# Mutating a minibinder against a DUF1330 protein

The target is a DUF1330 domain-containing protein from Alphaproteobacteria. Its site combines an alanine-rich helical surface with neighbouring loops and arginine-bearing strands.

Target sequence: MPKGYVIAHATVTDPEKWAAYVAKSKIALDKYEGKPIVRGGRHEIVEGNGTARNVVLEFPSYEHAHGYATSPEYAEAKALRQGAGTLDITVVEGV

Starting 73-residue minibinder: DSEFERTILENLAAVLEILEEPEGKHEDLLEELKKRNPEDADQYESDYEMLKSFSEEKRRKTLESVRRRLAAQ

Predicted starting complex, target first:
């Protein structure tokens, strides 16, 4: 069965609020069996527009990744990062 | 819950303190920090990349704020 992925690009302007978001979002991540395989590591924008913080979360399936991103638990965490930066999230099925 | 957030804040403070040092020292200081706390090594790298993009003034204000928050707990 193909894995599912959350691919996210972020700019963080308030790290304290972002810390609260990260801590709270772990509840949703654990519930949907997600694990980070890329989380804010060294980066270089080689072409086009990019962000300084890049995240890839791996899940057992597309449905797990989508469930995570749309869950009430994630929504609660999302509220904590309001005004603390930007985040673009895409859910995608792997090969 | 509050213990996990406290750990994240402590990691932020540790990396912000490294960023107050001259850039030539950062790699060695980060490696020392990772050796002391290998379970947090990914968090230290993530925080370093994010915080390095801040201005020096913003890093200073953030460190002061994080320290006040940690002291209040």
């Amino acid at each position: 069965m193909p894995k599912g992925y959350v691919i996210a690009h972020a700019t963080v302007t308030d790290p304290e609020k972002w810390a609260a978001y990260v801590a709270k979002s772990k509840i949703a991540l654990d519930k949907y069996e997600g694990k980070p395989i890329v989380r804010g590591g060294r980066h270089e924008i080689v072409e086009g527009n990019g962000t300084a913080r890049n995240v890839v979360l791996e899940f057992p399936s597309y449905e797990h990744a989508h469930g995570y991103a749309t869950s009430p638990e994630y929504a609660e965490a999302k509220a904590l990062r309001q005004g603390a930066g930007t985040l673009d999230i895409t859910v995608v099925e792997g090969v | 819950d509050s213990e996990f957030e406290r750990t994240i804040l402590e990691n932020l403070a540790a990396v912000l303190e490294i960023l107050e040092e001259p850039e030539g020292k950062h790699e060695d200081l980060l490696e020392e920090l990772k050796k002391r706390n290998p379970e947090d090594a990914d968090q230290y790298e993530s925080d370093y990349e994010m915080l390095k993009s801040f201005s020096e003034e913003k890093r200073r204000k953030t460190l002061e704020s994080v320290r006040r928050r940690l002291a209040a707990q």

All structures and binding changes here are computed predictions, not lab measurements. Each mutant is made from, and compared with, the best design so far, the incumbent. Residues are the binder's unless marked as the target's.

## 1. p.Glu5Met/p.Leu51Trp

With these mutations, the binder is predicted to bind less readily. Trp51 reaches target Pro15 and Glu16, but Met5 gives up the glutamate's packing on target Ala20 and Ala23. The pose shifts, possibly to accommodate the indole, and Ile8 leaves target Ala19 and Val22.

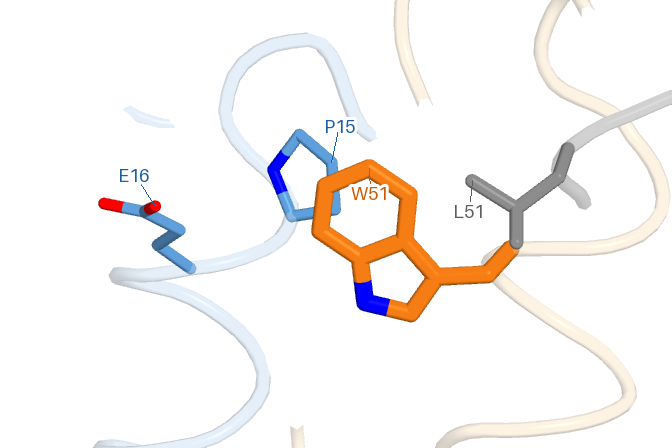
p.Leu51Trp beside target Pro15 and Glu16, with the old side chain gray, the new one orange and target residues blue. These views use one predicted model apiece and draw its polar contacts as dashes; a bond that most other predictions lack is treated as absent in the text.

## 2. p.Asp1Ser/p.Phe4Glu

Once this pair is in, predicted affinity is essentially unchanged, so the incumbent stays. Ser1 grazes target Ala23, while Glu4 lies against target Ala23 and Lys26 as phenylalanine did. This pose apparently does not need the ring.

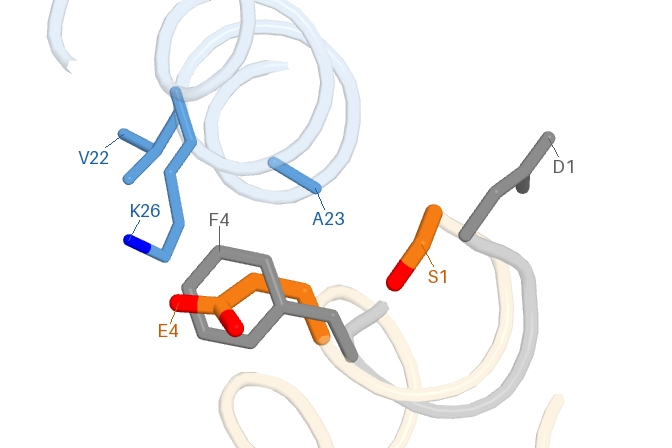
p.Phe4Glu/p.Asp1Ser with target Val22, Ala23 and Lys26.

## 3. p.Ile8Phe/p.Gln43Asp/p.Glu49Gln/p.Thr62Lys

This mutant's computed affinity falls sharply, and no reliable pose emerges. In the incumbent, Ile8 fits against target Ala19, Val22 and Ala23. A phenyl ring may be too bulky there, though the other mutations could also be responsible.

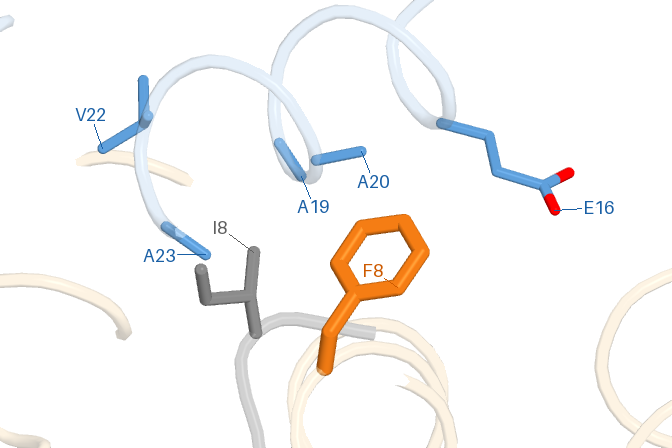
p.Ile8Phe with target Ala19, Val22 and Ala23.

## 4. p.Leu12Phe/p.Gln43Asp/p.Lys58Asn/p.Val66Tyr

With this set, the binder is expected to bind far less avidly. It cannot be placed with confidence. Previously, Leu12 and Val66 rested on target Pro15 and Glu16 respectively, and Lys58 hydrogen-bonded to the target Thr13 backbone. The aromatics may crowd that patch, and asparagine may fall short.

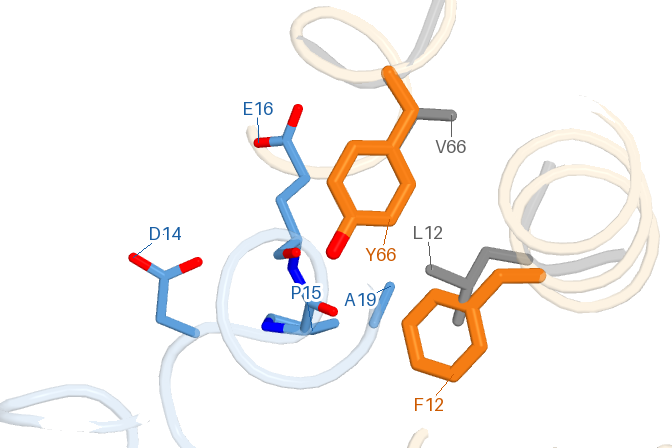
p.Leu12Phe/p.Val66Tyr laid onto the incumbent's pose, with target Pro15 and Glu16.

## 5. p.Ser46Gln/p.Glu49Arg

The modelled binder now binds less readily. Gln46 and Arg49 gain hydrogen bonds to the target backbone at Arg39 and Gly40, but Ser46's bond to target Arg53 disappears. That loss, or the added positive charge beside target Arg42, may outweigh the gains.

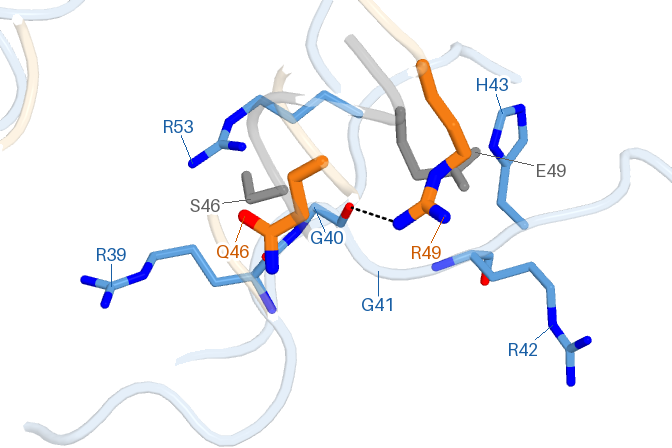
p.Ser46Gln/p.Glu49Arg with target Arg39, Gly40, Arg42 and Arg53.

## 6. p.Ser53Glu/p.Gln73Leu

With both in the sequence, predicted affinity is higher, and this becomes the incumbent. Neither position holds a steady target contact before or after, so the effect looks indirect. Elsewhere, Leu9 meets target Ala19, Arg69 meets target Glu16, and Ser65 trades its hydrogen bond to that glutamate for packing.

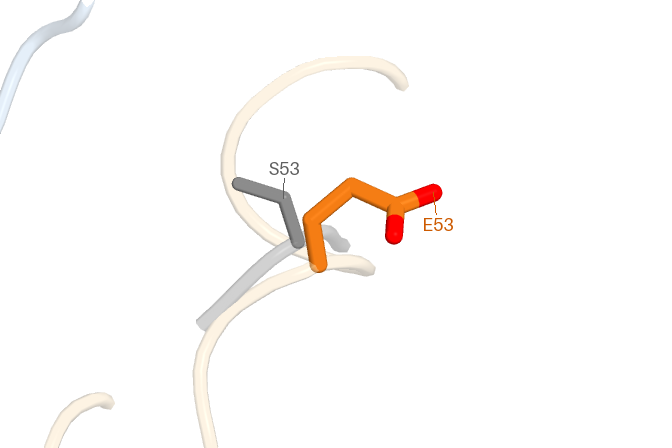
p.Ser53Glu, with no target residue near enough to draw.

## 7. p.Gln43Asp/p.Met50Leu

This mutant's computed affinity increases, and both mutations carry forward. Gln43 only brushed target Arg39, whereas the negative Asp43 forms a salt bridge with it, a plausible source of the gain. Leu50, also on helix 3, keeps target Val12 but loses target Pro15.

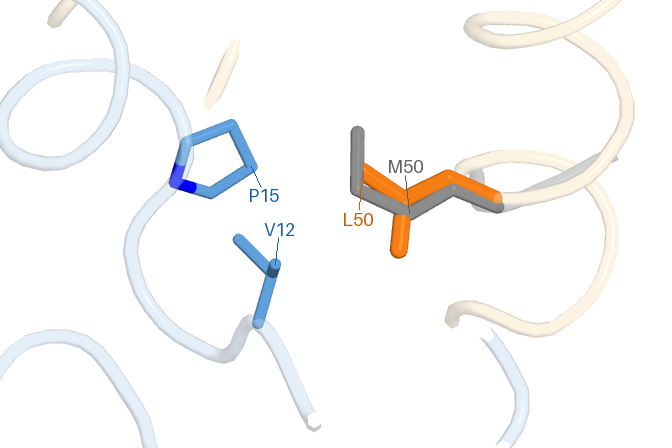
p.Met50Leu with target Val12 and Pro15.

## 8. p.Glu49Gln/p.Leu50Met

With this pair, the binder is expected to bind less avidly. Met50 regains target Pro15. Gln49, however, keeps only target Arg42, losing the glutamate's packing on target Gly41 and hydrogen bonds to target His43. The carboxylate seems to suit this loop better than an amide.

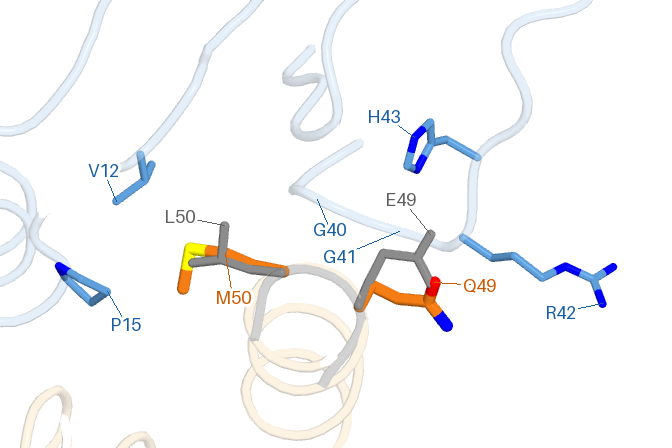
p.Glu49Gln/p.Leu50Met with target Val12, Pro15, Arg42 and His43.

## 9. p.Ser2Lys/p.Ile8Val/p.Asp43Gln/p.Leu50Met

The binder is now predicted to bind more readily and becomes the incumbent. The pose shifts: Val8 sits on target Ala19 and Ala20, and Phe4 gains target Ala20, Lys24 and Leu80. Gln43 exchanges the salt bridge for hydrogen bonds to the target backbone at Ala19 and Ala23, while Met50 spans target Val12, Pro15 and Trp18.

Gln43 and Met50 are the starting residues and Lys2 makes no steady contact, so the smaller valine is the likeliest cause of the shift.

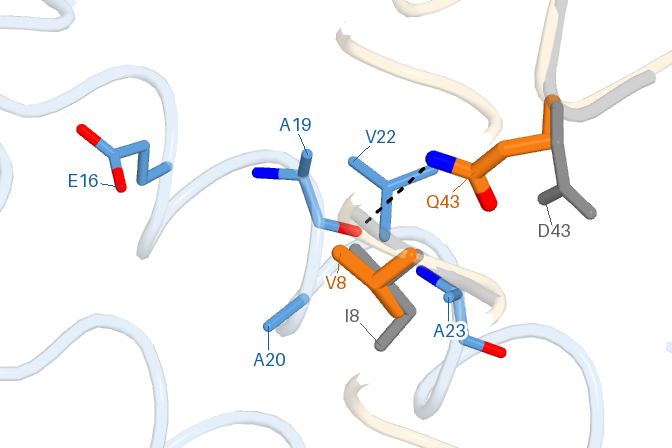
p.Ile8Val/p.Asp43Gln, the old binder laid onto the new pose, with target Ala19, Ala20 and Ala23.

## 10. p.Phe4Trp/p.Arg69His

Once these are in, predicted affinity is much lower. Trp4 loses target Ala23, and His69 offers target Glu16 a hydrogen bond in place of arginine's salt bridge. Asp42's bridge to target Lys26 also goes, so weaker charge pairing may contribute.

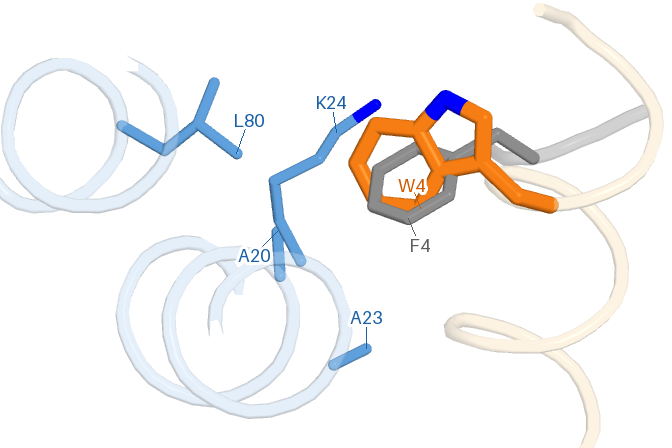
p.Phe4Trp with target Ala20, Ala23, Lys24 and Leu80.

## 11. p.Asp1Ser/p.Glu21Ala/p.Glu49Gln/p.Ser65Ala

This mutant's modelled affinity drops steeply. Ala65 lacks the hydroxyl that bonded to target Glu16, and residue 49 moves from target Gly40 to target Arg42. Ser1 and Ala21 make little or no contact. The binder shifts, pulling Phe4 off target Ala20, Lys24 and Leu80.

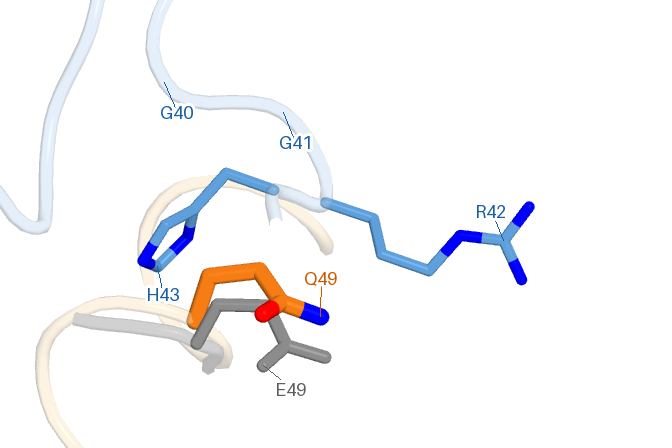
p.Glu49Gln, the old binder laid onto the new pose, with target Gly40 and Arg42.

## 12. p.Phe4Ile/p.Leu9Ala

With these two, the binder is expected to bind less avidly. Ile4 only skims target Lys24, giving up the ring's broad packing, and Ala9 loses leucine's faint touch on target Glu16. Helix 1 probably buries less nonpolar surface.

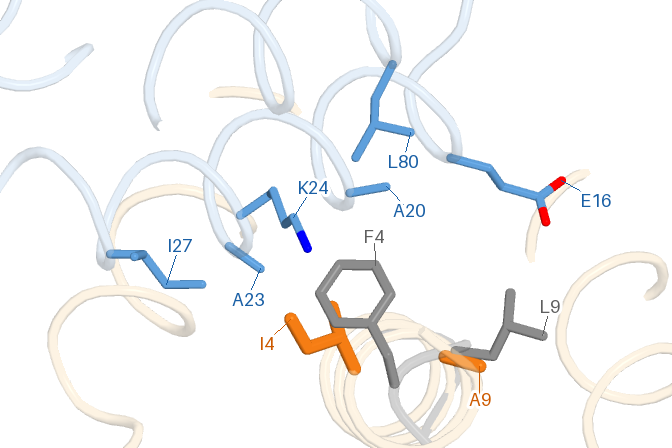
p.Phe4Ile/p.Leu9Ala with target Glu16, Ala20, Lys24 and Leu80.

## 13. p.Asp42Ile/p.Gln43Leu

The modelled binder binds about as before, and the incumbent stays. The salt bridge to target Lys26 and both residues' hydrogen bonds vanish. Instead, Ile42 rests on target Pro36, and Leu43 on target Val22, Ala23 and Lys26. Hydrophobic packing apparently compensates.

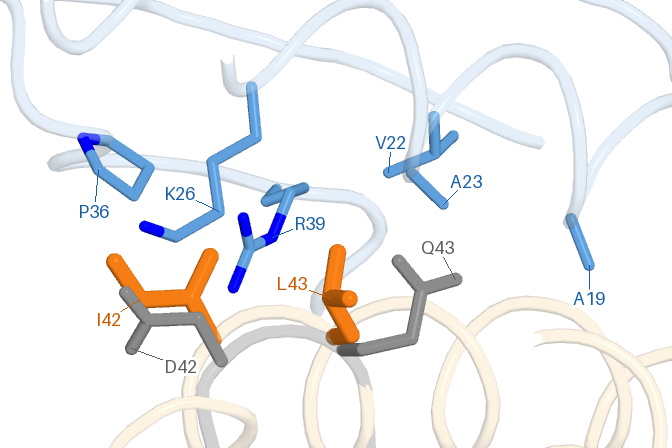
p.Gln43Leu/p.Asp42Ile with target Val22, Ala23, Lys26 and Pro36.

## 14. p.Glu20Gln/p.Asn37Glu

With this pair in place, predicted affinity is about the same, and neither is kept. Neither position engages the target before or after, consistent with polar swaps away from the interface.

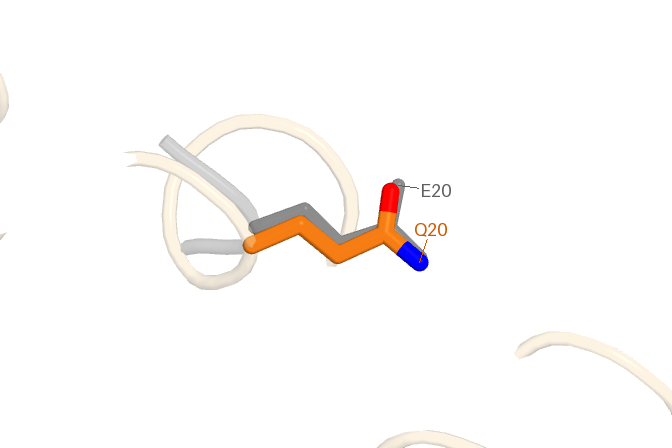
p.Glu20Gln, with no target residue near enough to draw.

## 15. p.Leu51Arg/p.Arg69Tyr

This mutant's computed affinity decreases greatly, leaving no dependable pose. Arg51 puts a charge where leucine covered the nonpolar target Pro15, and tyrosine cannot reproduce Arg69's salt bridge with target Glu16. Either could account for the loss.

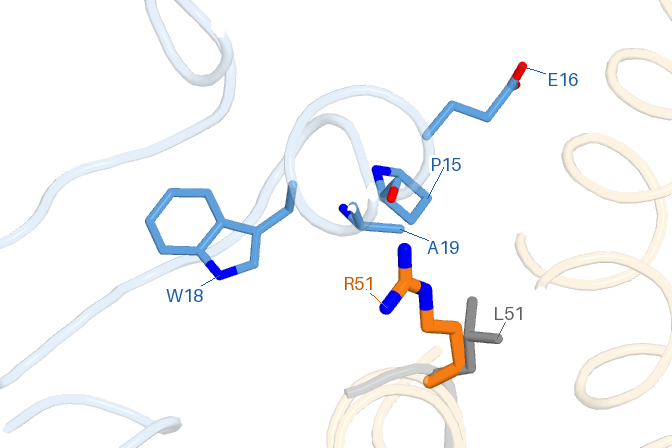
p.Leu51Arg laid onto the incumbent's pose, with target Pro15, Glu16 and Trp18.

## 16. p.Leu12Ala/p.Glu49Phe/p.Met50Gln/p.Phe54Trp

With this set, the binder is expected to bind far less avidly. Its placement is uncertain. In the incumbent, Leu12 covers target Glu16 and Ala19, while Met50 and Phe54 share target Val12 and Pro15. Changing size and polarity across this hydrophobic cluster probably disrupts it.

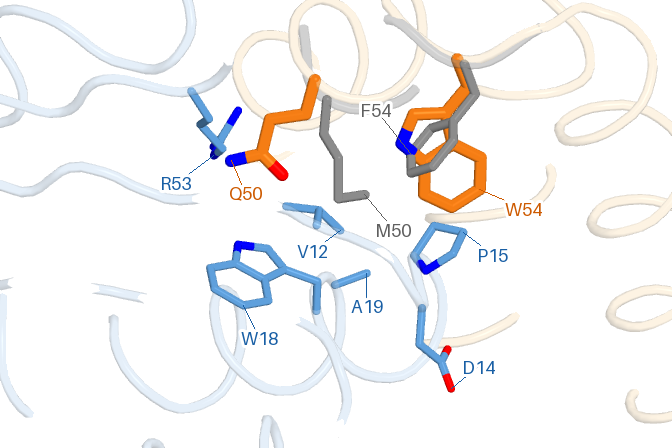
p.Met50Gln/p.Phe54Trp laid onto the incumbent's pose, with target Val12, Pro15 and Trp18.

## 17. p.Phe4Glu/p.Glu49Gln

The binder is now predicted to bind much less readily. Glu4 lies on target Ala23 and Lys26, Gln49 moves to target Arg42, and the shifted pose brings Glu5 near the like-charged target Glu16. Glu4 is tolerated in mutant 2, so the ring may matter more once it reaches target Leu80, though Gln49 confounds the comparison.

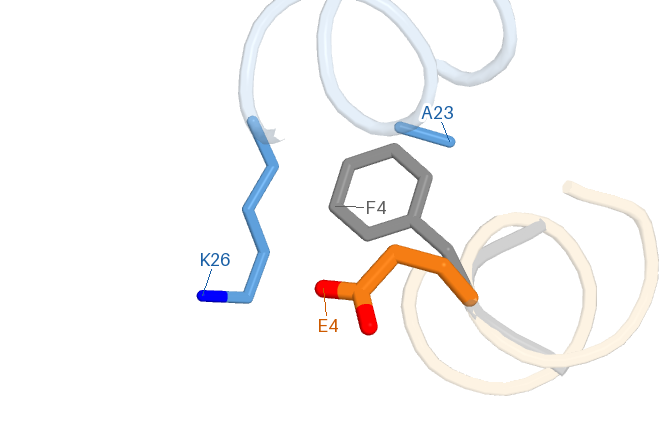
p.Phe4Glu, the old binder laid onto the new pose, with target Ala23 and Lys26.

## 18. p.Phe4Tyr/p.Ser46Gln/p.Lys58Leu/p.Thr62Glu

Once these are in, predicted affinity is far lower. Tyr4 hydrogen-bonds to the target backbone but leaves target Leu80, while Gln46 retains the bond to target Arg53. Leu58 loses lysine's contact with target Pro15, and Glu62 sits near target Glu16, where repulsion is likely.

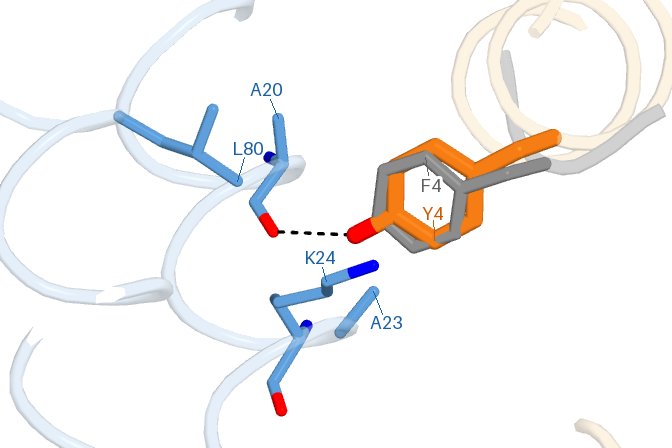
p.Phe4Tyr with target Ala20, Ala23, Lys24 and Leu80.

## What this target wants from a binder

The best design is mutant 9, predicted to bind far better than the start. Its net changes are p.Ser2Lys/p.Ile8Val/p.Ser53Glu/p.Gln73Leu.

Final sequence: DKEFERTVLENLAAVLEILEEPEGKHEDLLEELKKRNPEDADQYESDYEMLKEFSEEKRRKTLESVRRRLAAL

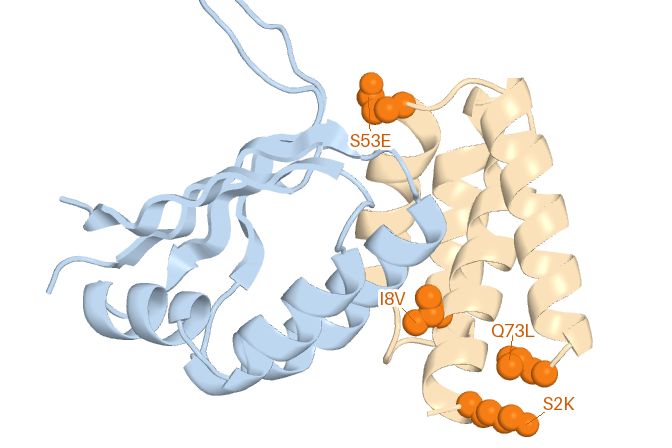
The final complex, target pale blue and binder pale orange, with side chains that differ from the start as orange spheres.

The predictions favor closely fitted nonpolar side chains: Phe4 against target Ala20, Ala23, Lys24 and Leu80; a compact Val8 and Leu12 along the target helix; and Met50, Leu51 and Phe54 around target Pro15. Around these, they favor Ser65 and Arg69 pairing with target Glu16, Ser46 bonding to target Arg53, and Glu49 beside the target's Gly40 loop. Positions 42 and 43 accept either the polar or the hydrophobic pair.

Because mutations come in groups, single-position preferences remain inferences. Within that limit, the predictions argue against replacing Phe4 in the final pose, adding aromatic bulk at 8, 12 or 51, putting polar groups into the hydrophobic cluster, removing the acid at 49, or placing negative charge beside target Glu16.